User: The target is a Kre9/Knh1-like N-terminal domain-containing protein from the fungal order Agaricales, and the binder is a nanobody.

Target sequence: MFLKSLTALALASFSAARIILQVPTNPVVGAETDINWSSDSASDPQSFTLFLLDANNLPFGLSANFGEVETSTGGTTVTIPSTVHEGQYVLRAVNSTSVDFVFATSPQFDITT

Starting nanobody: QVQLVESGGGLVQAGGSLRLSCAASGIDDIIILMAWYRQDPGKQRALVARIFGERTTKYDDSVKGRFTISRDNAKNTVHLQMNSLKPEDTAVYYCNAIGFSNLDEYWGQGTQVTVSS

The two are predicted to dock like this:
Amino acid sequence: MFLKSLTALALASFSAARIILQVPTNPVVGAETDINWSSDSASDPQSFTLFLLDANNLPFGLSANFGEVETSTGGTTVTIPSTVHEGQYVLRAVNSTSVDFVFATSPQFDITT
Amino acid sequence: QVQLVESGGGLVQAGGSLRLSCAASGIDDIIILMAWYRQDPGKQRALVARIFGERTTKYDDSVKGRFTISRDNAKNTVHLQMNSLKPEDTAVYYCNAIGFSNLDEYWGQGTQVTVSS
């Protein structure tokens, strides 16, 4: 649908969050995995909740909650729970009190066993 | 101890409406996903509607446009507004919830909906 309100969008210019979640290197079920992100906007939240989701069932396919992290750290080390199955996933950074608000979604990646 | 308690079921004529409610109690966690399932005798529970967070919803095709799921996060309550009811909507309806911290799954005991022609 083409929006006729382009000028209204320009007038409502907000500094949007610019968190960029990187694909984890060689993630394996049950193993420790480093997750990294960049943050380069003053509008970025000070913290967010980091989810692992089934890429084929967004947003309902919650596979892990890695918890709330400080944006400024740029990364965290997590353990991929043994309940996670091999498959295709994304990471999401969400507002911890309003999980419908998504700050970032990573590219899709595979988790192996 | 977490409990999900359904209410609002009952007998209604075709074309009528019911509003199901499910209240979660004993929660030391945030409930991130809530859903309604139905079960017919001898069959597996089937998804009717689900809500992630406050606003992201999904419906079974058979109820889309007739049923509306909503939740009140302050009270950990989910509702199913059931309009334009048909006899084939007759089933036991179950509330389902997923906790935030460990993604634990909880189920209610069910409430009967019977739609007469």

What is the site like?

Model: It spans strands and loops, with hydrophobic Phe51, Pro59, Phe60, Leu62 and Val99 alongside polar Asn65 and Asp100. All structures and binding outcomes here are computed, not measured. Numbering is sequential along each chain, rather than by an antibody scheme, and each candidate is compared with the current lead, initially the starting nanobody.

User: The binder's Phe100, in CDR3, rests on target Thr49, Phe51 and Asn65. Is Phe100Trp a help, a hindrance or neither?

Model: A predicted hindrance. Tryptophan keeps Thr49, Phe51 and a backbone hydrogen bond to Asn65, but trades packing on Asn65 for target Ser96 and Val99. The larger ring may fit less comfortably.

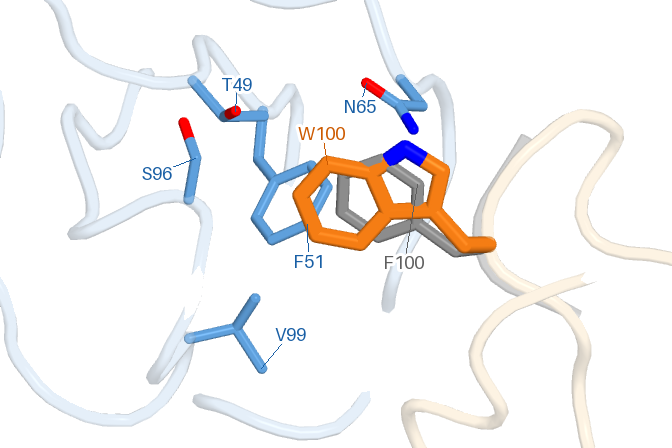
Phe100Trp near target Thr49, Phe51 and Asn65, with the old side chain gray, the new one orange and target residues blue. Each close-up shows one of several predicted models, with close polar atoms joined by dashes; the text goes by what most predictions agree on, which may be fewer bonds.

User: Phe52, in CDR2, sits against target Pro59, Phe60, Leu62 and Val99. True or false: Phe52Pro weakens binding.

Model: True, predicted binding is far weaker, with no reliable pose. Proline probably leaves this hydrophobic patch uncovered and may distort the backbone.

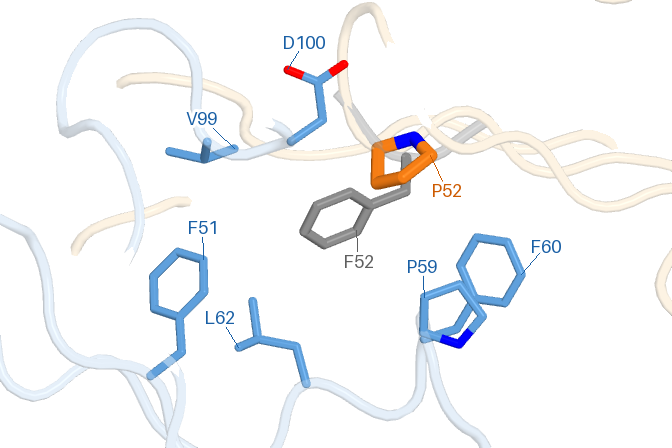
Phe52Pro with target Pro59, Phe60, Leu62 and Val99.

User: Arg55, in CDR2, has a backbone hydrogen bond to target Asp100. Does Arg55Lys disrupt association?

Model: No, modelled association is essentially unaffected. Lysine lies against Asp100, though that bond and one from binder Thr56 to Asp100 disappear. Those bonds seem dispensable here.

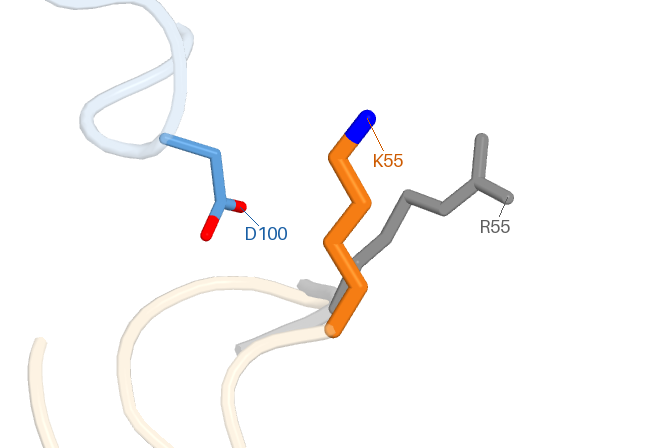
Arg55Lys beside target Asp100.

User: Leu33, in CDR1, contacts target Phe60, while Gly53, in CDR2, grazes target Val99 and Asp100. Would Leu33Asp with Gly53Leu be worth keeping?

Model: No, predicted binding declines sharply, and the nanobody finds no dependable placement. Charge against an aromatic ring or bulk replacing glycine could each be responsible.

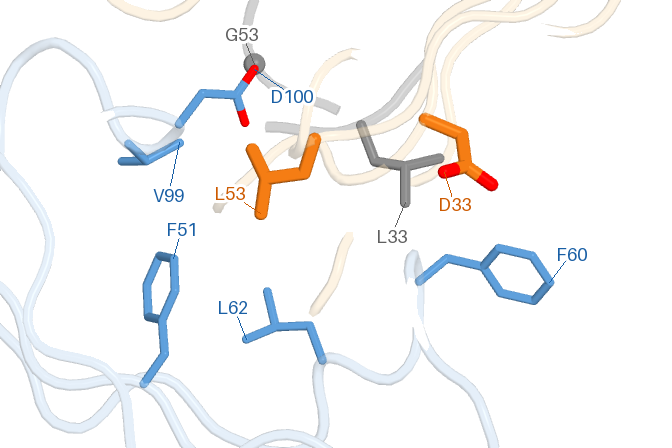
Leu33Asp and Gly53Leu with target Phe60, Val99 and Asp100.

User: Ile32, in CDR1, nestles against target Phe51, Leu62 and Val99. Does Ile32Phe bind more strongly than the current lead?

Model: No, computed binding weakens. The ring retains only Val99, while binder Phe52 loses target Leu62 and binder Leu103 loses target Ala64. New hydrogen bonds to target Ser98 and Asp100 do not compensate. The ring is probably too bulky.

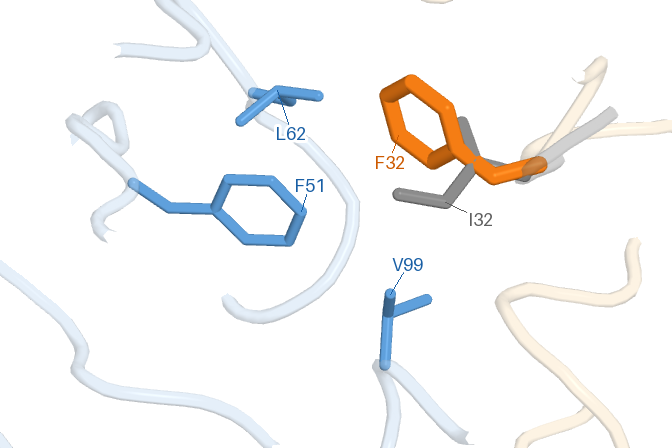
Ile32Phe with target Phe51, Leu62 and Val99.

User: Glu54, in CDR2, makes a backbone hydrogen bond to target Asp100. Is the Glu54Asp variant a stronger binder?

Model: No, it is predicted to be much weaker, with no trustworthy pose. A backbone contact does not explain this, though the shorter side chain might alter the loop's shape.

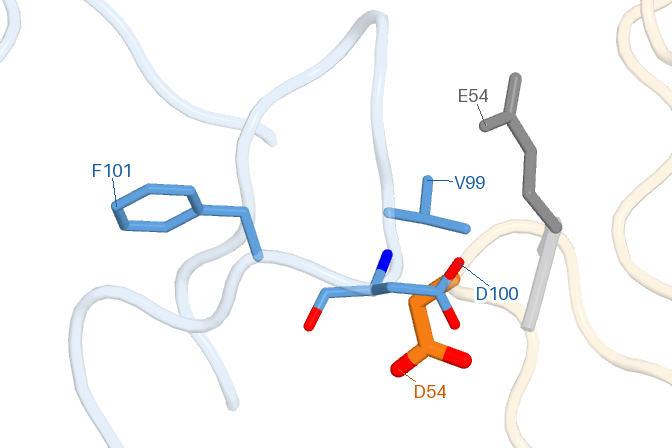
Glu54Asp laid onto the earlier design's pose, near target Val99, Asp100 and Phe101.

User: Gly53 brushes target Val99 and Asp100, and Glu54 bonds to the latter. What is your verdict on Gly53Tyr with Glu54Asn?

Model: A major hindrance in the predictions, leaving the pose uncertain. Tyrosine may crowd the loop, or asparagine may be too short, but the effects cannot be separated.

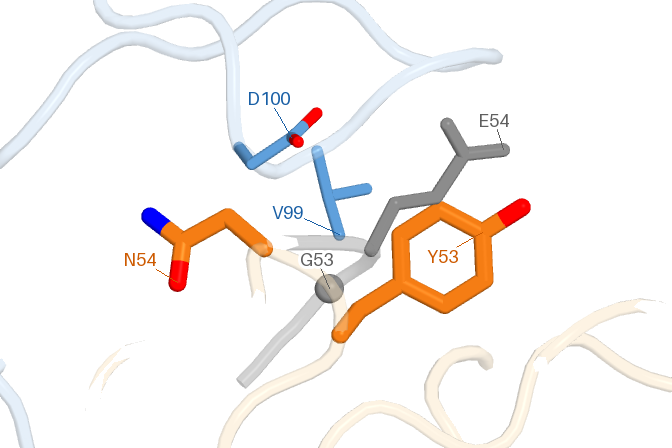
Gly53Tyr and Glu54Asn with target Val99 and Asp100.

User: Lys58, in CDR2, lies against target Phe60. True or false: Lys58Glu makes a weaker binder.

Model: False, it is predicted to be stronger and becomes the current lead. Glutamate still touches Phe60, and binder Arg50 gains a hydrogen bond to target Asn57. The negative charge may help position that arginine.

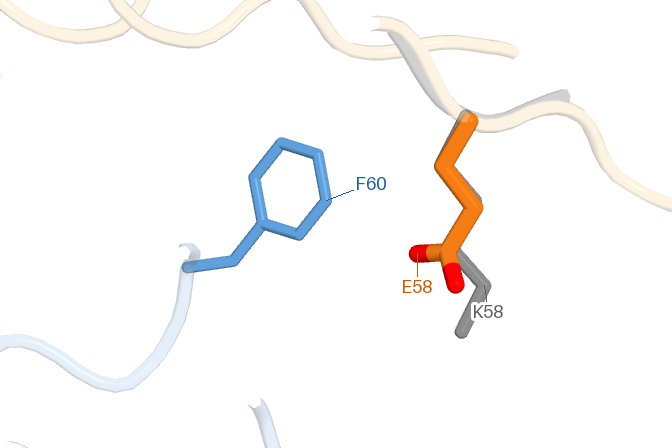
Lys58Glu beside target Phe60.

User: In CDR3, Ile98 has no persistent target contact and Ser101 skims target Asn65. Does Ile98Val with Ser101Arg disrupt association?

Model: No, modelled association improves, and both mutations join the current lead. Valine makes no lasting contact and arginine only skims Asn65, so the contacts neither explain the gain nor show which mutation supplies it.

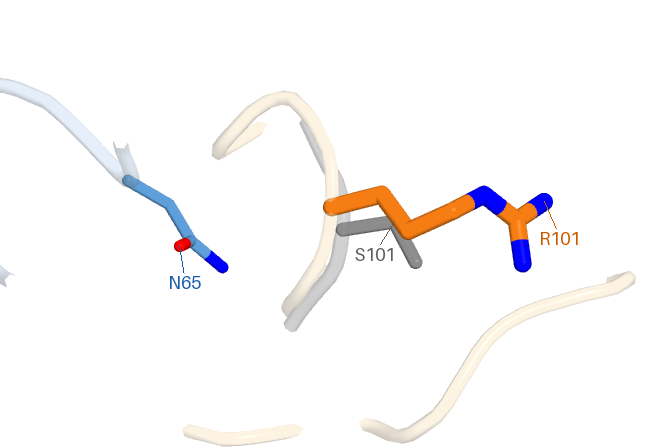
Ser101Arg beside target Asn65.

User: Glu54 bonds to target Asp100 despite their like charges, and CDR2's Thr56 bonds to Asp100 and touches target Pro59. Would Glu54Asn with Thr56Ser be worth adopting?

Model: No, expected binding falls steeply, and no convincing pose emerges. Any relief of repulsion may be outweighed by shortening residue 54 or removing threonine's methyl group.

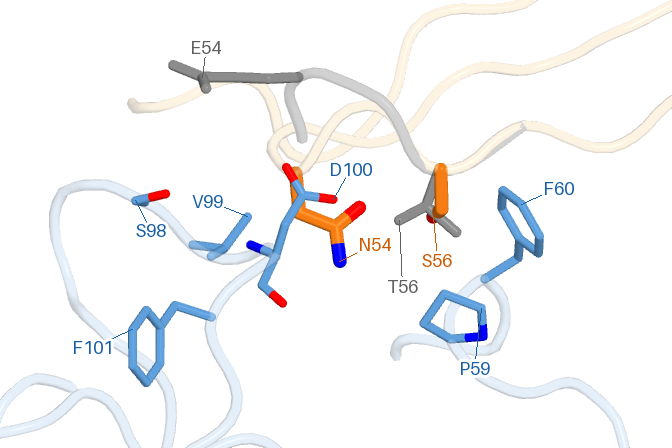
Glu54Asn and Thr56Ser laid onto the earlier design's pose, near target Pro59 and Asp100.

User: Binder Phe100 now covers target Thr49, Phe51 and Val99, with a backbone hydrogen bond to Asn65. Does Phe100Ser outdo the current lead?

Model: No, predicted binding roughly matches it, so phenylalanine stays. Serine loses the packing, keeps the backbone bond and adds another hydrogen bond to Asn65. Binder Arg55 regains its backbone bond to target Asp100, while Leu103 loses target Ala64. Polar gains may offset the lost packing.

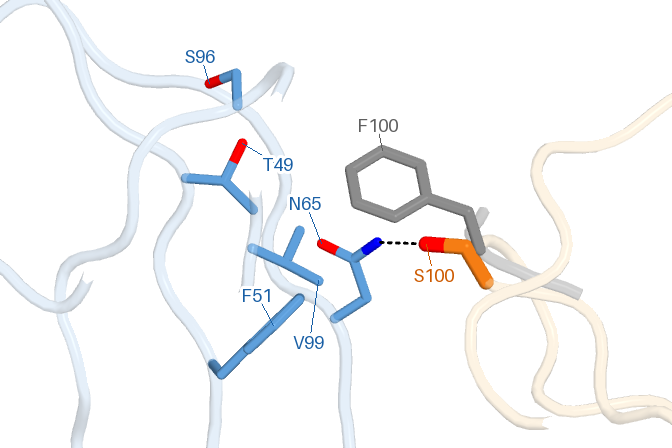
Phe100Ser with target Thr49, Phe51, Asn65 and Val99.

User: Binder Arg101 only just reaches target Asn65. Is the Arg101Lys variant stronger?

Model: No, it is expected to bind about as well. Lysine has the same charge and equally faint contact, which probably explains the tie.

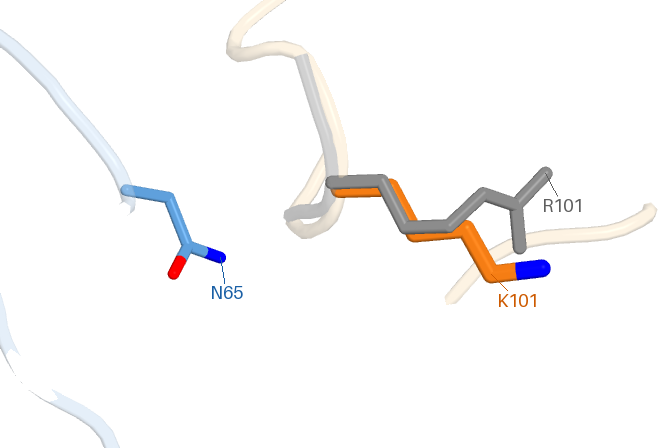
Arg101Lys beside target Asn65.

User: Gly53 makes only glancing contact with target Val99 and Asp100. Does Gly53Lys help, hinder or do neither?

Model: It hinders predicted binding greatly. Lysine finds no stable partner. Binder Phe52 loses target Leu62, Thr56 loses Pro59, and Glu54 loses its hydrogen bond, although Phe52 and Glu54 now press on Asp100. The loop seems to need glycine's small size or flexibility, consistent with the leucine and tyrosine candidates.

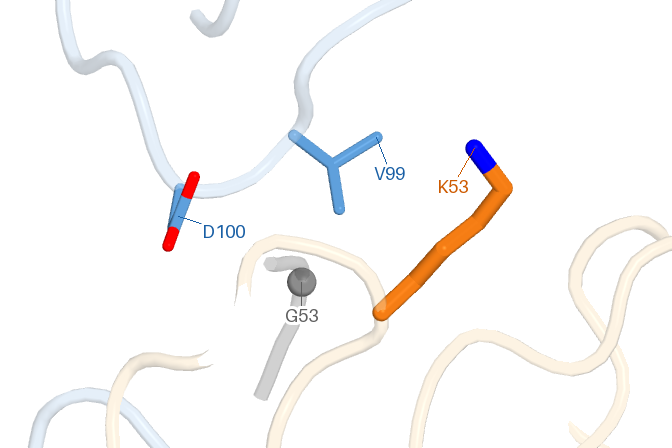
Gly53Lys with target Val99 and Asp100.

User: In the current lead, Arg55 hardly meets target Asp100. True or false: Arg55Asn weakens binding.

Model: False, computed binding barely shifts. Asparagine makes a backbone hydrogen bond to Asp100, and positive charge appears unnecessary here.

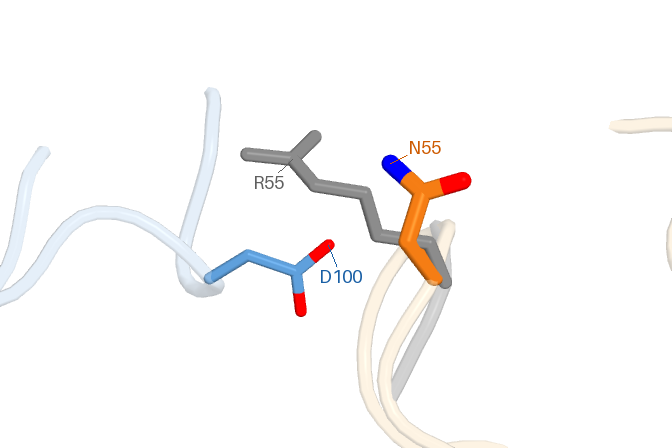
Arg55Asn beside target Asp100.

User: Glu58 touches target Phe60, and Leu103, in CDR3, lies along target Leu62, Ser63 and Ala64. Does Glu58Met with Leu103Ile disrupt association?

Model: Yes, severely in the model. Methionine keeps Phe60, but isoleucine holds only Leu62. Binder Arg50 loses its bond to target Asn57, and Phe52 loses Pro59 and Leu62, while Arg55 and Thr56 gain backbone bonds to Asp100. Either the lost charge or isoleucine's branching near the backbone could be responsible.

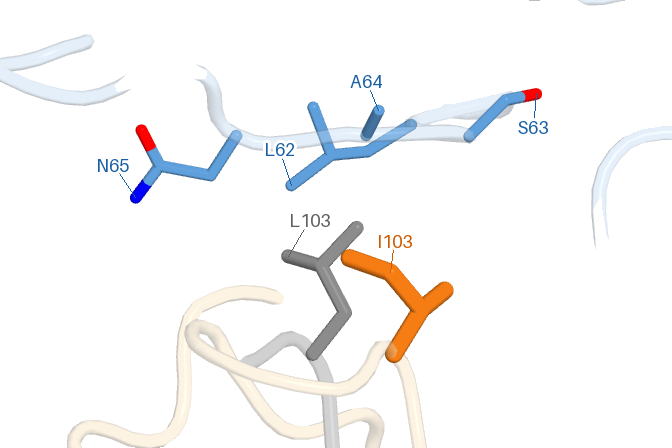
Leu103Ile with target Leu62, Ser63 and Ala64.

User: Phe52 covers target Pro59, Phe60, Leu62 and Val99, and Leu103 spans target Leu62 to Ala64. Would Phe52Asn with Leu103Ile be worth keeping?

Model: No, predicted binding drops heavily, without a credible pose. A small polar residue probably cannot replace the ring on this patch, though isoleucine may contribute too.

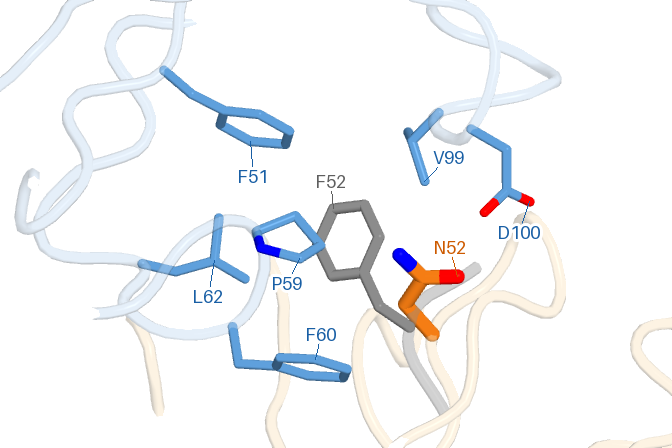
Phe52Asn laid onto the earlier design's pose, near target Pro59, Phe60, Leu62 and Val99.

User: Arg55 remains at the fringe of target Asp100. Does Arg55Gly bring stronger binding than the current lead?

Model: No, modelled binding weakens drastically, and the placement becomes unreliable. Since lysine and asparagine are tolerated, glycine may make the loop too flexible.

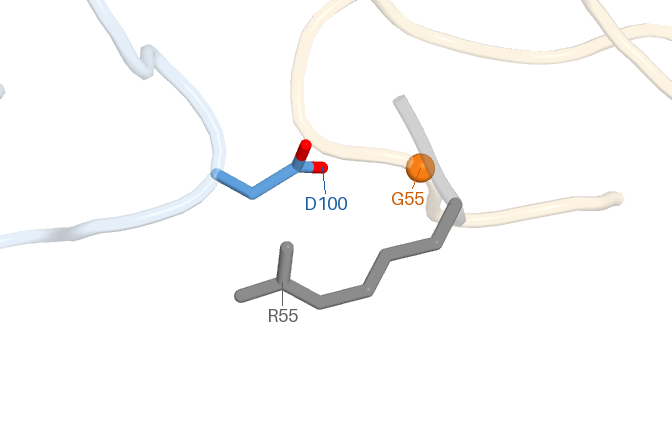
Arg55Gly laid onto the earlier design's pose, beside target Asp100.

User: Leu33 leans on target Phe60. Is the Leu33Ile variant a stronger binder?

Model: Yes, it is predicted to be stronger and becomes the current lead. Isoleucine keeps Phe60 and also reaches target Leu62, so its branching seems to suit this hydrophobic surface.

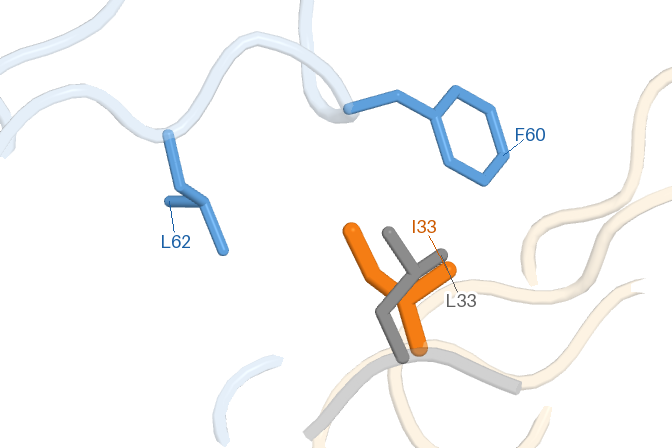
Leu33Ile with target Phe60 and Leu62.

User: Arg55 now rests against target Asp100. What is your verdict on Arg55Tyr?

Model: Neither help nor hindrance in the predictions, so arginine stays. Tyrosine also rests against Asp100, suggesting that this position accepts quite different side chains.

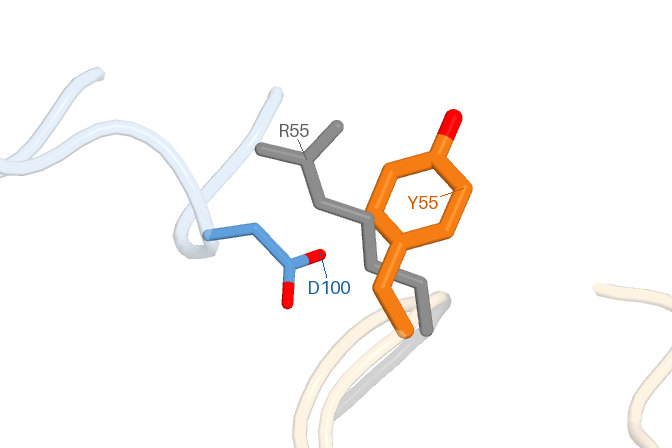
Arg55Tyr beside target Asp100.

User: Which design is best overall?

Model: The one carrying Leu33Ile, Lys58Glu, Ile98Val and Ser101Arg. It is predicted to bind far better than the start, with a confidently modelled interface.

Final nanobody: QVQLVESGGGLVQAGGSLRLSCAASGIDDIIIIMAWYRQDPGKQRALVARIFGERTTEYDDSVKGRFTISRDNAKNTVHLQMNSLKPEDTAVYYCNAVGFRNLDEYWGQGTQVTVSS

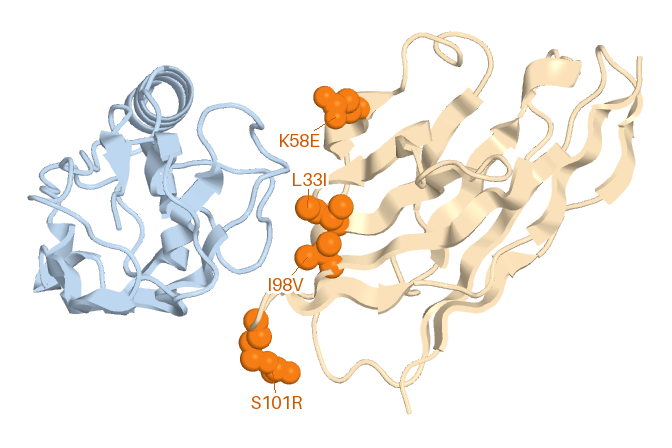
The whole final complex, with the target pale blue, the binder pale orange and side chains that differ from the start as orange spheres.

User: What does this target want from a binder?

Model: The predictions favor close hydrophobic packing on target Phe51, Pro59, Phe60, Leu62 and Val99, supplied by branched isoleucines at binder positions 32 and 33 and aromatic Phe52. Binder Leu103 extends this along target Leu62 to Ala64, though it is never varied alone.

Around that core, they favor acidic Glu58 with Arg50 bonding to target Asn57, and a CDR2 loop retaining Gly53, Glu54 and Thr56 beside target Asp100. Binder position 100 bonds through its backbone to target Asn65 and accepts phenylalanine or serine. Position 55 accepts arginine, lysine, asparagine or tyrosine. Val98 and Arg101 are favored as a pair, with lysine equally suitable at 101.

The predictions argue against a ring at 32, losing the ring at 52, a large side chain at 53, a shorter one at 54, glycine at 55 and tryptophan at 100.